Designing a nanobody against a helix-turn-helix transcriptional regulator

The surface this nanobody covers combines helices, strands and a proline-containing loop, with hydrophobic side chains bordered by arginines. It belongs to a helix-turn-helix transcriptional regulator from Pseudomonadota, and the sequence shown may be just one domain. Every structure and every change in binding described here comes from computation, not experiment.

Target: MDTAECTGDKPCPLRELLSRLGDKWSLLTIMALAKAGENPCRFSELMRNINGISQRMLTTTLRHLERDGVISRRVYAEVPPRVEYALTERGRSLLIPVKSLVTWVEGNWPEIEKARNAFDASQ

Starting nanobody: EVQLVESGGGLVQTGGSLRLSCTASGSILDFLFMGWYRQVPGTQYELVAGIFLDGDTKYEDSVKGRFTISRDNAKNTLYLQMNSLKPEDTGMYYCAGEDVLTGASSWGQGTQVTVSS

Here is the predicted structure of the unmutated complex.
């Protein structure tokens, strides 16, 4: 997709997806699920593994990720009742660009901080 | 500890209706998922209908269109409206839920539903 197509008035898939996946809770939830490997996670495990997330924020985040087909939610018809979340195949394919972005940030953050400090000092 | 108490079971003729209630001793919003399960003695439990904290619902195929799950958050009560009842719906009905924060299960004592031909 050409980024120039996202500057007009028409719907833009990149803009739509970034508004949902560009927040820290969505990325942190995807990374927490990826860390579990092939094992699905329970809501309570995600709450414990994502530092600082509230129940309301995790609920909203999971709903959005499920709506976009990035995660799946499974209810087991066994006793006791159990609900689990996992990355879909689409969600796993998203890890490639996400990890690339993380790597770029880690490599560039010191120079970004230096530039920010220089800018702030010149004001 | 949250306790779940079912009520509303009874004997009903084929084609009749019943409404089951499940009252929680605490907030039903503490459950990620609540459901109605049924069992004929000597068989495995099956999930009949469930409702997620976000309001999404799930039904067993054999009850779709006949049963409706709902809740009243102010009364901390879960409902199962059962219409067009059939003899195969006969069984002990249990209310159960998974705590959103701990993952612990809560399970009621059950209410009997008997559908006569």
């Amino acid at each position: 997709m050409d980024t120039a197509e996202c500057t007009g008035d028409k719907p833009c898939p990149l803009r739509e997806l970034l508004s949902r996946l560009g927040d820290k809770w969505s990325l942190l939830t995807i990374m927490a699920l990826a860390k579990a490997g092939e094992n699905p996670c329970r809501f309570s495990e995600l709450m414990r593994n994502i530092n600082g997330i509230s129940q309301r924020m995790l609920t909203t985040t999971l709903r959005h990720l499920e709506r976009d087909g990035v995660i799946s939610r499974r209810v087991y018809a066994e006793v006791p009742p159990r609900v689990e979340y996992a990355l879909t195949e689409r969600g796993r394919s998203l890890l490639i660009p996400v990890k690339s972005l993380v790597t770029w940030v880690e490599g560039n953050w010191p120079e970004i901080e230096k530039a920010r400090n220089a800018f702030d000092a010149s004001q | 500890e949250v306790q779940l108490v079912e009520s509303g079971g009874g004997l009903v003729q084929t084609g009749g209706s019943l409404r089951l209630s499940c009252t929680a001793s605490g907030s039903i919003l503490d459950f990620l998922f609540m459901g109605w399960y049924r069992q004929v003695p000597g068989t495995q439990y099956e999930l009949v209908a469930g409702i997620f904290l976000d309001g999404d619902t799930k039904y067993e195929d054999s009850v779709k269109g006949r049963f409706t799950i709902s809740r009243d958050n102010a009364k901390n009560t879960l409902y199962l409206q059962m219409n067009s009842l059939k003899p195969e719906d006969t069984g002990m009905y249990y209310c159960a839920g998974e705590d959103v924060l701990t993952g612990a299960s809560s399970w009621g004592q059950g209410t009997q539903v008997t559908v006569s031909s």

Residues are numbered sequentially along each chain, without an antibody numbering scheme. At the start, the binder's CDR1 rests against target Phe43, Val75 and Val83, while CDR2 brings aspartates to target Arg63 and Arg73. CDR3 reaches target Arg42, Phe43 and Gln55, and shares with the framework the target loop from Ala77 to Pro81.

All mutations are in the binder. Each variant is built from, and compared with, the working design, meaning the most favorable sequence up to that point.

Variant 1. The binder is changed by V100A and S105G in CDR3. Val100 lies against target Phe43 and Gln55, and Ser105 against target Pro80 and Pro81. What follows is a predicted gain in binding, and both mutations are carried forward. Ala100 keeps the same partners, while Gly105 only grazes Pro80. Elsewhere, binder Phe33 reaches target Pro81, binder Leu53 reaches target Gln55, and the backbone of binder Asp54 hydrogen-bonds to target Arg63, although binder Leu47, Lys58 and Trp107 give up some packing. Smaller residues may let the nanobody settle differently, but this variant cannot divide the credit.

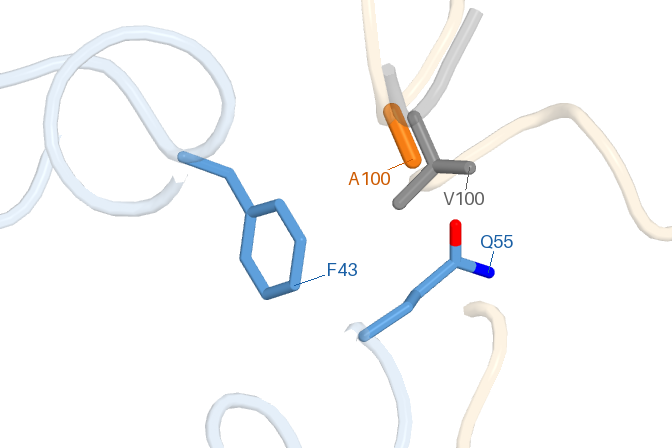
V100A beside target Phe43 and Gln55, with the old side chain in gray, the new one in orange and target residues in blue. In every panel, a dashed line is a polar contact in that particular model; the discussion ignores those that don't recur across predictions.

Variant 2. D54E and K58I alter CDR2, and E98S alters CDR3. Asp54 contacts target Arg63 and forms a salt bridge with Arg73, while Lys58 brushes target Val75. Glu98 pairs with target Arg42 and hydrogen-bonds to the Val83 backbone. The mutations are predicted to make the nanobody bind far worse, and are dropped. No reliable binding arrangement emerges, so new contacts cannot be described. Disturbing salt bridges on separate CDRs at once is a plausible cause.

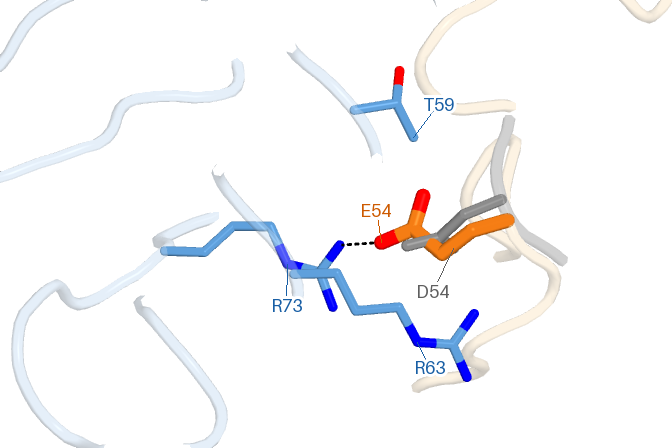
D54E with target Thr59, Arg63 and Arg73.

Variant 3. L32V shortens a CDR1 side chain that sits against target Phe43 and Val83. With it in place, the binder is predicted to outbind the working design, so Val32 stays. It keeps both partners, and binder Lys58 regains its packing against target Val75. The compact valine probably fits this hydrophobic spot with less crowding than leucine.

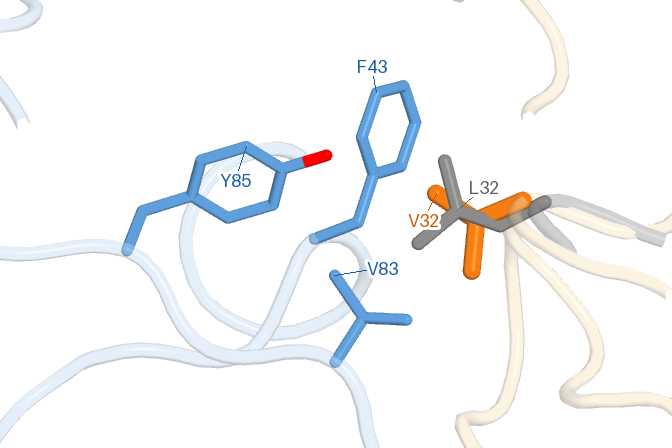
L32V with target Phe43, Val83 and Tyr85.

Variant 4. L29F, L53I and L101R change one residue in each CDR. Leu29 hydrogen-bonds through its backbone to target Gln55, Leu53 leans on that same glutamine, and Leu101 skims target Ser44, Met47 and Arg48. The call is that predicted binding is up, and all three mutations join the working design. Phe29 keeps the backbone bond, Arg101 stays peripheral, and Ile53 now reaches target Phe43 as well as Gln55. Binder Asp30 gains a hydrogen bond to Gln55 and binder Leu47 returns to target Ala77, though binder Asp54 comes near the like-charged target Glu66. Better packing around Phe43 and Gln55 may explain the gain, but no mutation is isolated.

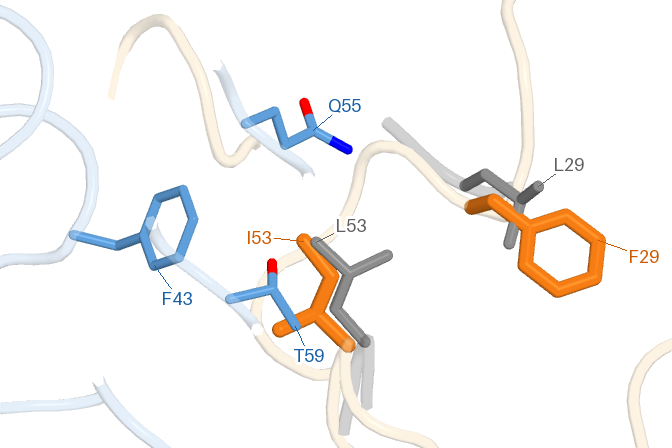
L53I and L29F with target Phe43, Gln55 and Thr59.

Variant 5. The binder is changed by T102P, at a CDR3 residue in light contact with target Ser44 and Arg48. Predicted binding is impaired, and the threonine is kept. Pro102 grazes only Ser44, and neighboring binder Gly103 loses its backbone hydrogen bond to target Arg42. Proline's ring restricts the backbone, which probably pulls that bond out of line.

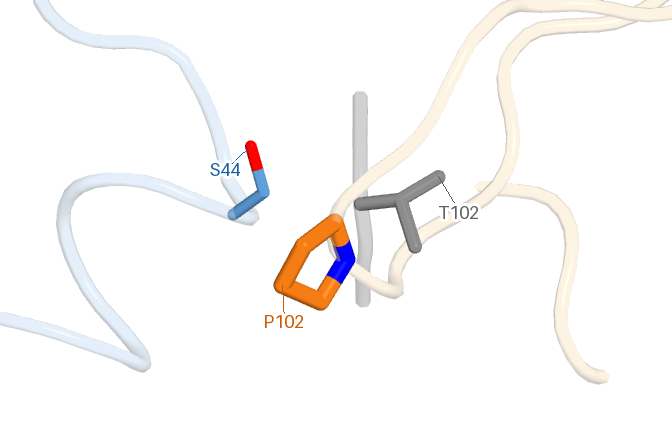
T102P beside target Ser44.

Variant 6. R101K swaps one positive residue for another in CDR3, where Arg101 brushes target Ser44, Arg48 and Gln55. The nanobody is expected to bind about as before, and Arg101 remains. Lysine makes similarly faint contact with Ser44 and Gln55, suggesting that nothing here depends on arginine's particular head group.

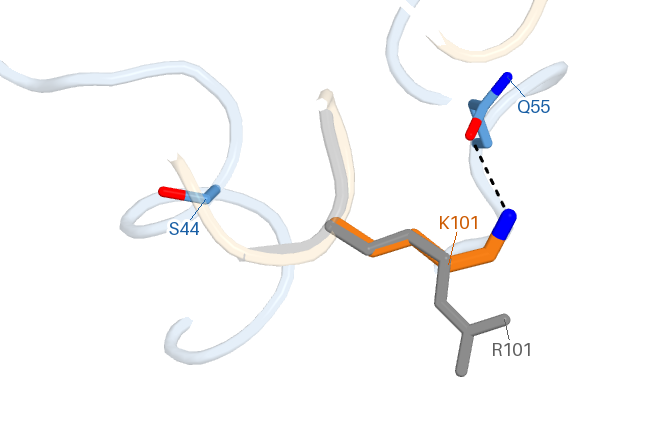
R101K with target Ser44 and Gln55.

Variant 7. V32A in CDR1 comes with I53L in CDR2. Both old residues touch target Phe43, with Val32 also meeting Val83 and Ile53 meeting Gln55. In the model this binder underperforms the working design, and it is set aside. Ala32 no longer reaches Val83. Leu53 keeps its partners and adds target Thr59, but binder Asp30 loses its hydrogen bond to Gln55. Either an underfilled hydrophobic spot or the missing bond could be responsible.

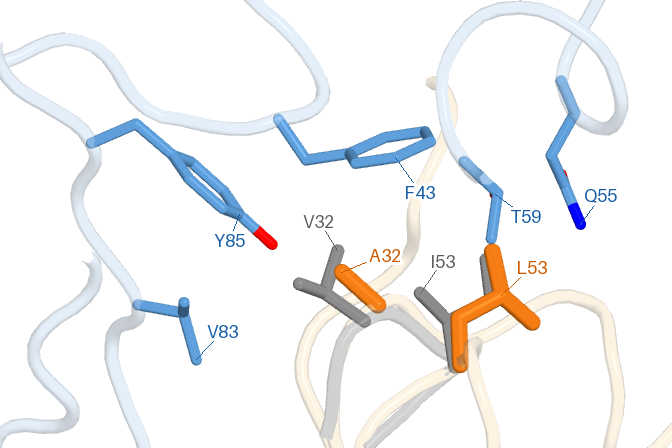
I53L and V32A with target Phe43, Gln55, Thr59, Val83 and Tyr85.

Variant 8. D56Q removes the charge from a CDR2 residue that forms a salt bridge with target Arg73. Predicted binding is essentially flat, and Asp56 stays. Glutamine hydrogen-bonds to the same arginine. A neutral polar partner seems sufficient, perhaps because binder Asp54 still supplies a countercharge.

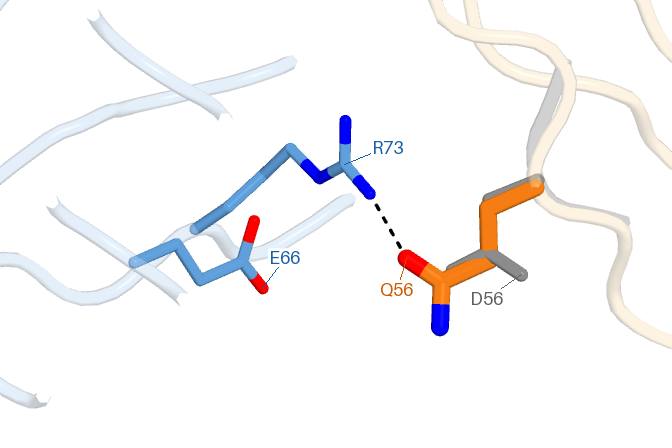
D56Q with target Glu66 and Arg73.

Variant 9. The binder is changed by D30T, F52D and T102S, one in each CDR. Asp30 hydrogen-bonds to target Gln55, Phe52 covers target Arg73, Val75 and Val83, and Thr102 skims target Ser44 and Arg48. A large predicted loss follows, and nothing is retained. Thr30 only grazes Gln55, and Ser102 only Ser44. Asp52 forms a salt bridge with Arg73 but leaves both valines, while binder Asp54 and Asp56 lose their bridges to that arginine. Trading an aromatic cover for another competing acid is the likeliest cause, though it is not tested alone.

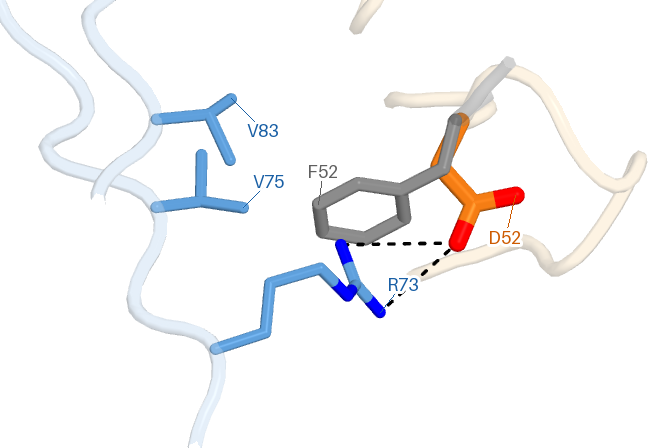
F52D with target Arg73, Val75 and Val83.

Variant 10. E98W replaces the CDR3 glutamate that engages target Arg42 and the Val83 backbone. This is predicted to make binding much weaker, so Glu98 is kept. The nanobody adopts a different pose, with Trp98 against target Leu28, outside the original site. Tryptophan is bulky and cannot reproduce the carboxylate's interactions, which suggests that Glu98 helps fix the binder's position.

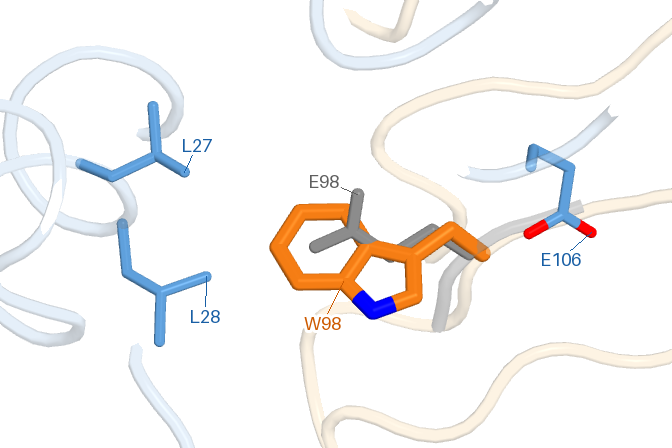
E98W with target Leu27, Leu28 and Glu106, the old binder laid onto the new pose.

Variant 11. F33V in CDR1 is paired with T102I in CDR3. Phe33 spans target Val75, Pro81 and Val83, while Thr102 lightly touches target Ser44 and Arg48. With these in place, modelled binding falls short of the working design, and both are dropped. Val33 loses Val75, whereas Ile102 has the same faint contacts as threonine. The shortened reach at position 33 is the more likely cause.

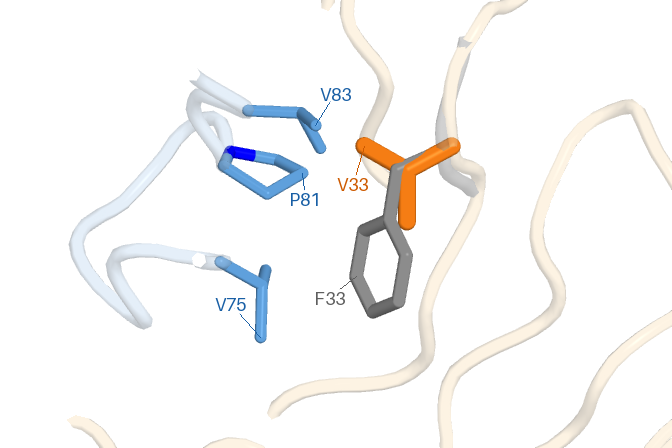
F33V with target Val75, Pro81 and Val83.

Variant 12. V32L and I53L restore the starting leucines where Val32 meets target Phe43 and Val83, and Ile53 meets target Phe43 and Gln55. The call is that predicted binding is sharply down, so the working design stands. Leu32 keeps both partners, but Leu53 loses Phe43, and the bond from binder Asp30 to Gln55 disappears. Consistent with variant 3, shape seems to matter here beyond hydrophobicity: valine and isoleucine branch closer to the backbone than leucine does.

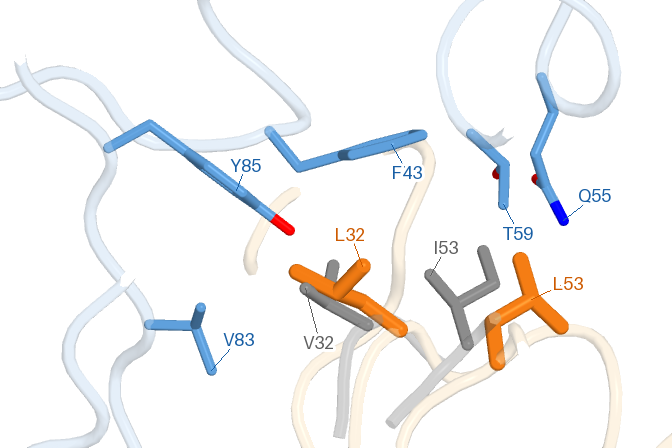
V32L and I53L with target Phe43, Gln55, Thr59, Val83 and Tyr85.

Variant 13. The binder is changed by V32A, I53L and G55D. Val32 and Ile53 share target Phe43 and touch Val83 and Gln55 respectively, while binder Gly55 in CDR2 has no consistent partner. Predicted binding is severely impaired, and the set is discarded. The contact changes of variant 7 recur, binder Gly103 gains a backbone bond to target Ser44, and Asp55 makes no stable contact. The loss exceeds that of variant 7, pointing to an added cost from G55D that the contacts do not explain. The loop may need glycine's flexibility, or tolerate poorly another acid between Asp54 and Asp56.

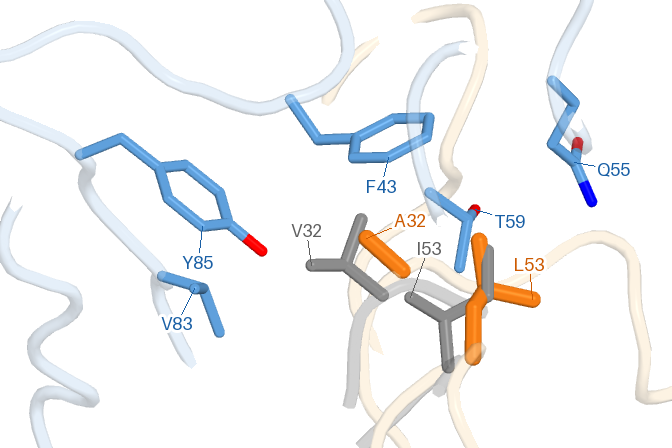
I53L and V32A with target Phe43, Gln55, Thr59, Val83 and Tyr85.

Variant 14. I53T alters the CDR2 residue against target Phe43 and Gln55, and G97N a CDR3 residue skimming target Pro80 and Pro81. The pair is expected to make the nanobody bind worse, and is not adopted. Thr53 touches target Thr59 instead of its former partners, and binder Asp30 again loses Gln55. Asn97 stays marginal, while binder Ala96 gains contact with Pro81. Threonine branches like isoleucine but may be too small and polar to replace it, although G97N could contribute.

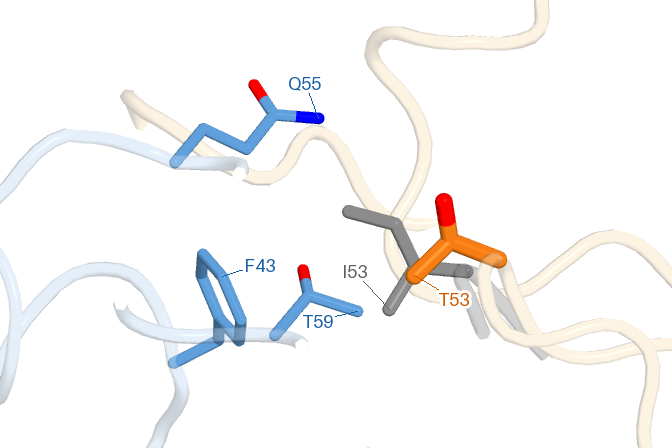
I53T with target Phe43, Gln55 and Thr59.

Variant 15. F33V now appears alone, at the CDR1 ring that spans target Val75, Pro81 and Val83. The binder is predicted to underperform the working design, so Phe33 stays. Valine holds Pro81 and Val83 but misses Val75. This mutation is thus enough to cause a loss like that of variant 11, probably because the patch needs a broad side chain.

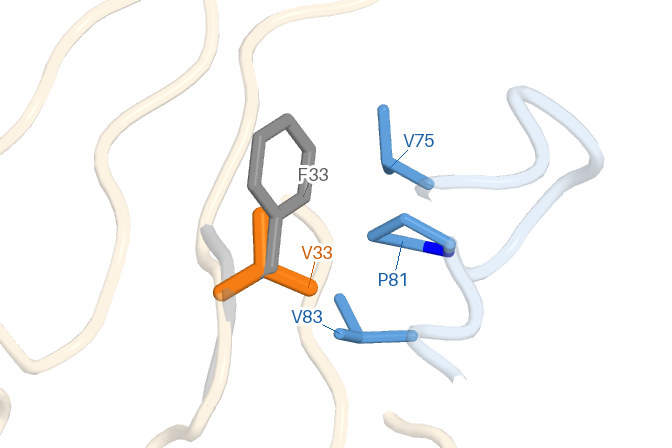
F33V with target Val75, Pro81 and Val83.

Variant 16. T102S trims a methyl group from the CDR3 threonine near target Ser44 and Arg48. The prediction is that binding is about level, and Thr102 remains. Serine brushes only Ser44. The methyl seems to matter little, which shifts suspicion in variant 9 toward F52D and D30T.

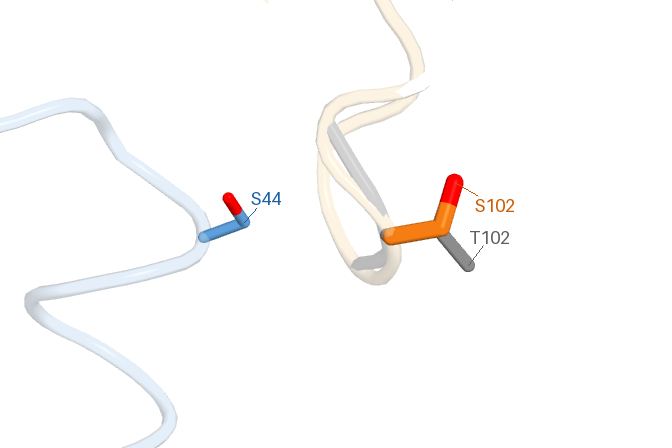
T102S beside target Ser44.

Variant 17. The binder is changed by G105S, restoring the starting serine where Gly105 grazes target Pro80. What follows is weaker predicted binding, and glycine is kept. Ser105 presses more fully against Pro80, and binder Ala96 gains target Pro81, so lost contacts do not explain the result. Glycine may permit a better CDR3 conformation, and probably contributes to the gain in variant 1.

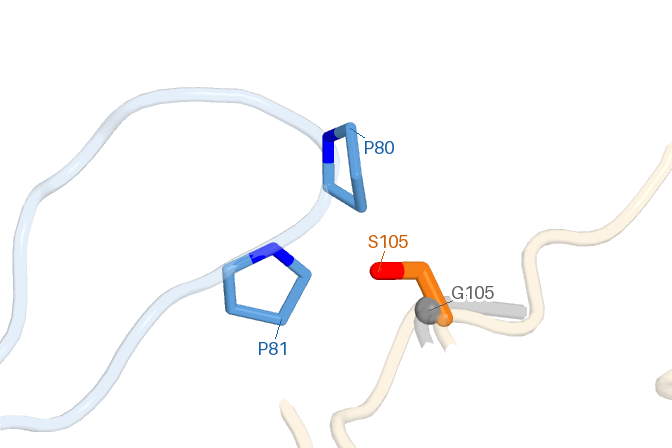
G105S with target Pro80 and Pro81.

Variant 18. D30H in CDR1 comes with A100V and G103N in CDR3. Asp30 hydrogen-bonds to target Gln55. Ala100 touches target Phe43 and bonds backbone to backbone with Ser44, while the Gly103 backbone bonds to target Arg42. The mutations are predicted to make binding far worse, and none is kept. His30 still bonds to Gln55, which binder Phe29 and Val100 now lean on, and Asn103 bonds to Arg42. Val100 keeps Phe43 but lacks the Ser44 bond. Larger residues may disrupt CDR3's close backbone approach, though the three effects cannot be separated.

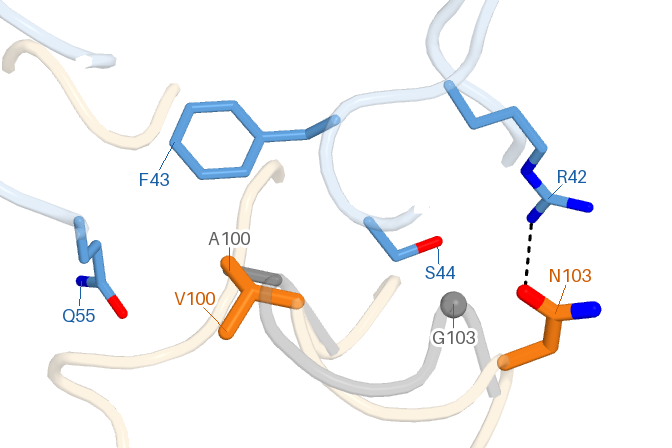
A100V and G103N with target Arg42, Phe43, Ser44 and Gln55.

The best design overall is variant 4, carrying L29F, L32V, L53I, V100A, L101R and S105G. It is predicted to bind far better than the starting nanobody, with a confidently modelled interface.

Final nanobody: EVQLVESGGGLVQTGGSLRLSCTASGSIFDFVFMGWYRQVPGTQYELVAGIFIDGDTKYEDSVKGRFTISRDNAKNTLYLQMNSLKPEDTGMYYCAGEDARTGAGSWGQGTQVTVSS

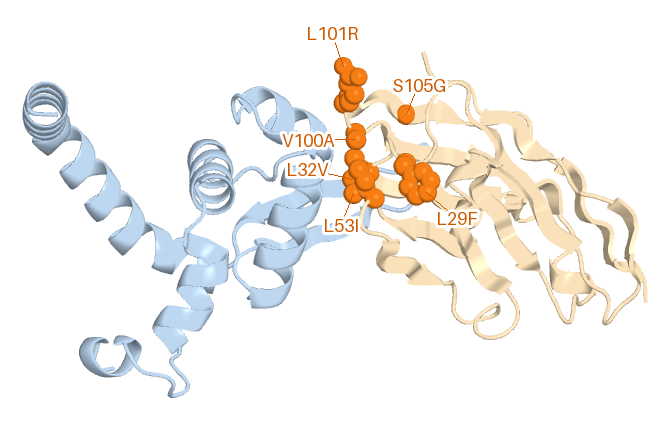
The whole final complex, with the target in pale blue, the binder in pale orange and side chains that differ from the start as orange spheres.

For this target, the predictions favor well-fitted hydrophobic cover of Phe43, Val75, Pro81 and Val83. In the binder, that means a compact valine at 32, a broad phenylalanine at 33 and, on evidence from combined mutations, phenylalanine at 52 and isoleucine at 53. Every replacement of Ile53 coincides with loss of the hydrogen bond from binder Asp30 to target Gln55. Framework residues Tyr37, Tyr45, Leu47 and Trp107 complete the cover over the target loop.

Around this core, the predictions favor binder Glu98 facing target Arg42 and binder Asp54 facing target Arg73, while position 56 accepts either aspartate or glutamine. CDR3 fares best with glycine at 105 and, less certainly, small residues at 100 and 103, whose backbones bond to the target. Positions 101 and 102 tolerate conservative swaps. The changes to avoid, by these predictions, are bulk in place of Glu98, proline at 102, extra acids at 52 or 55, and hydrophobic residues too large or too small for their place in the core.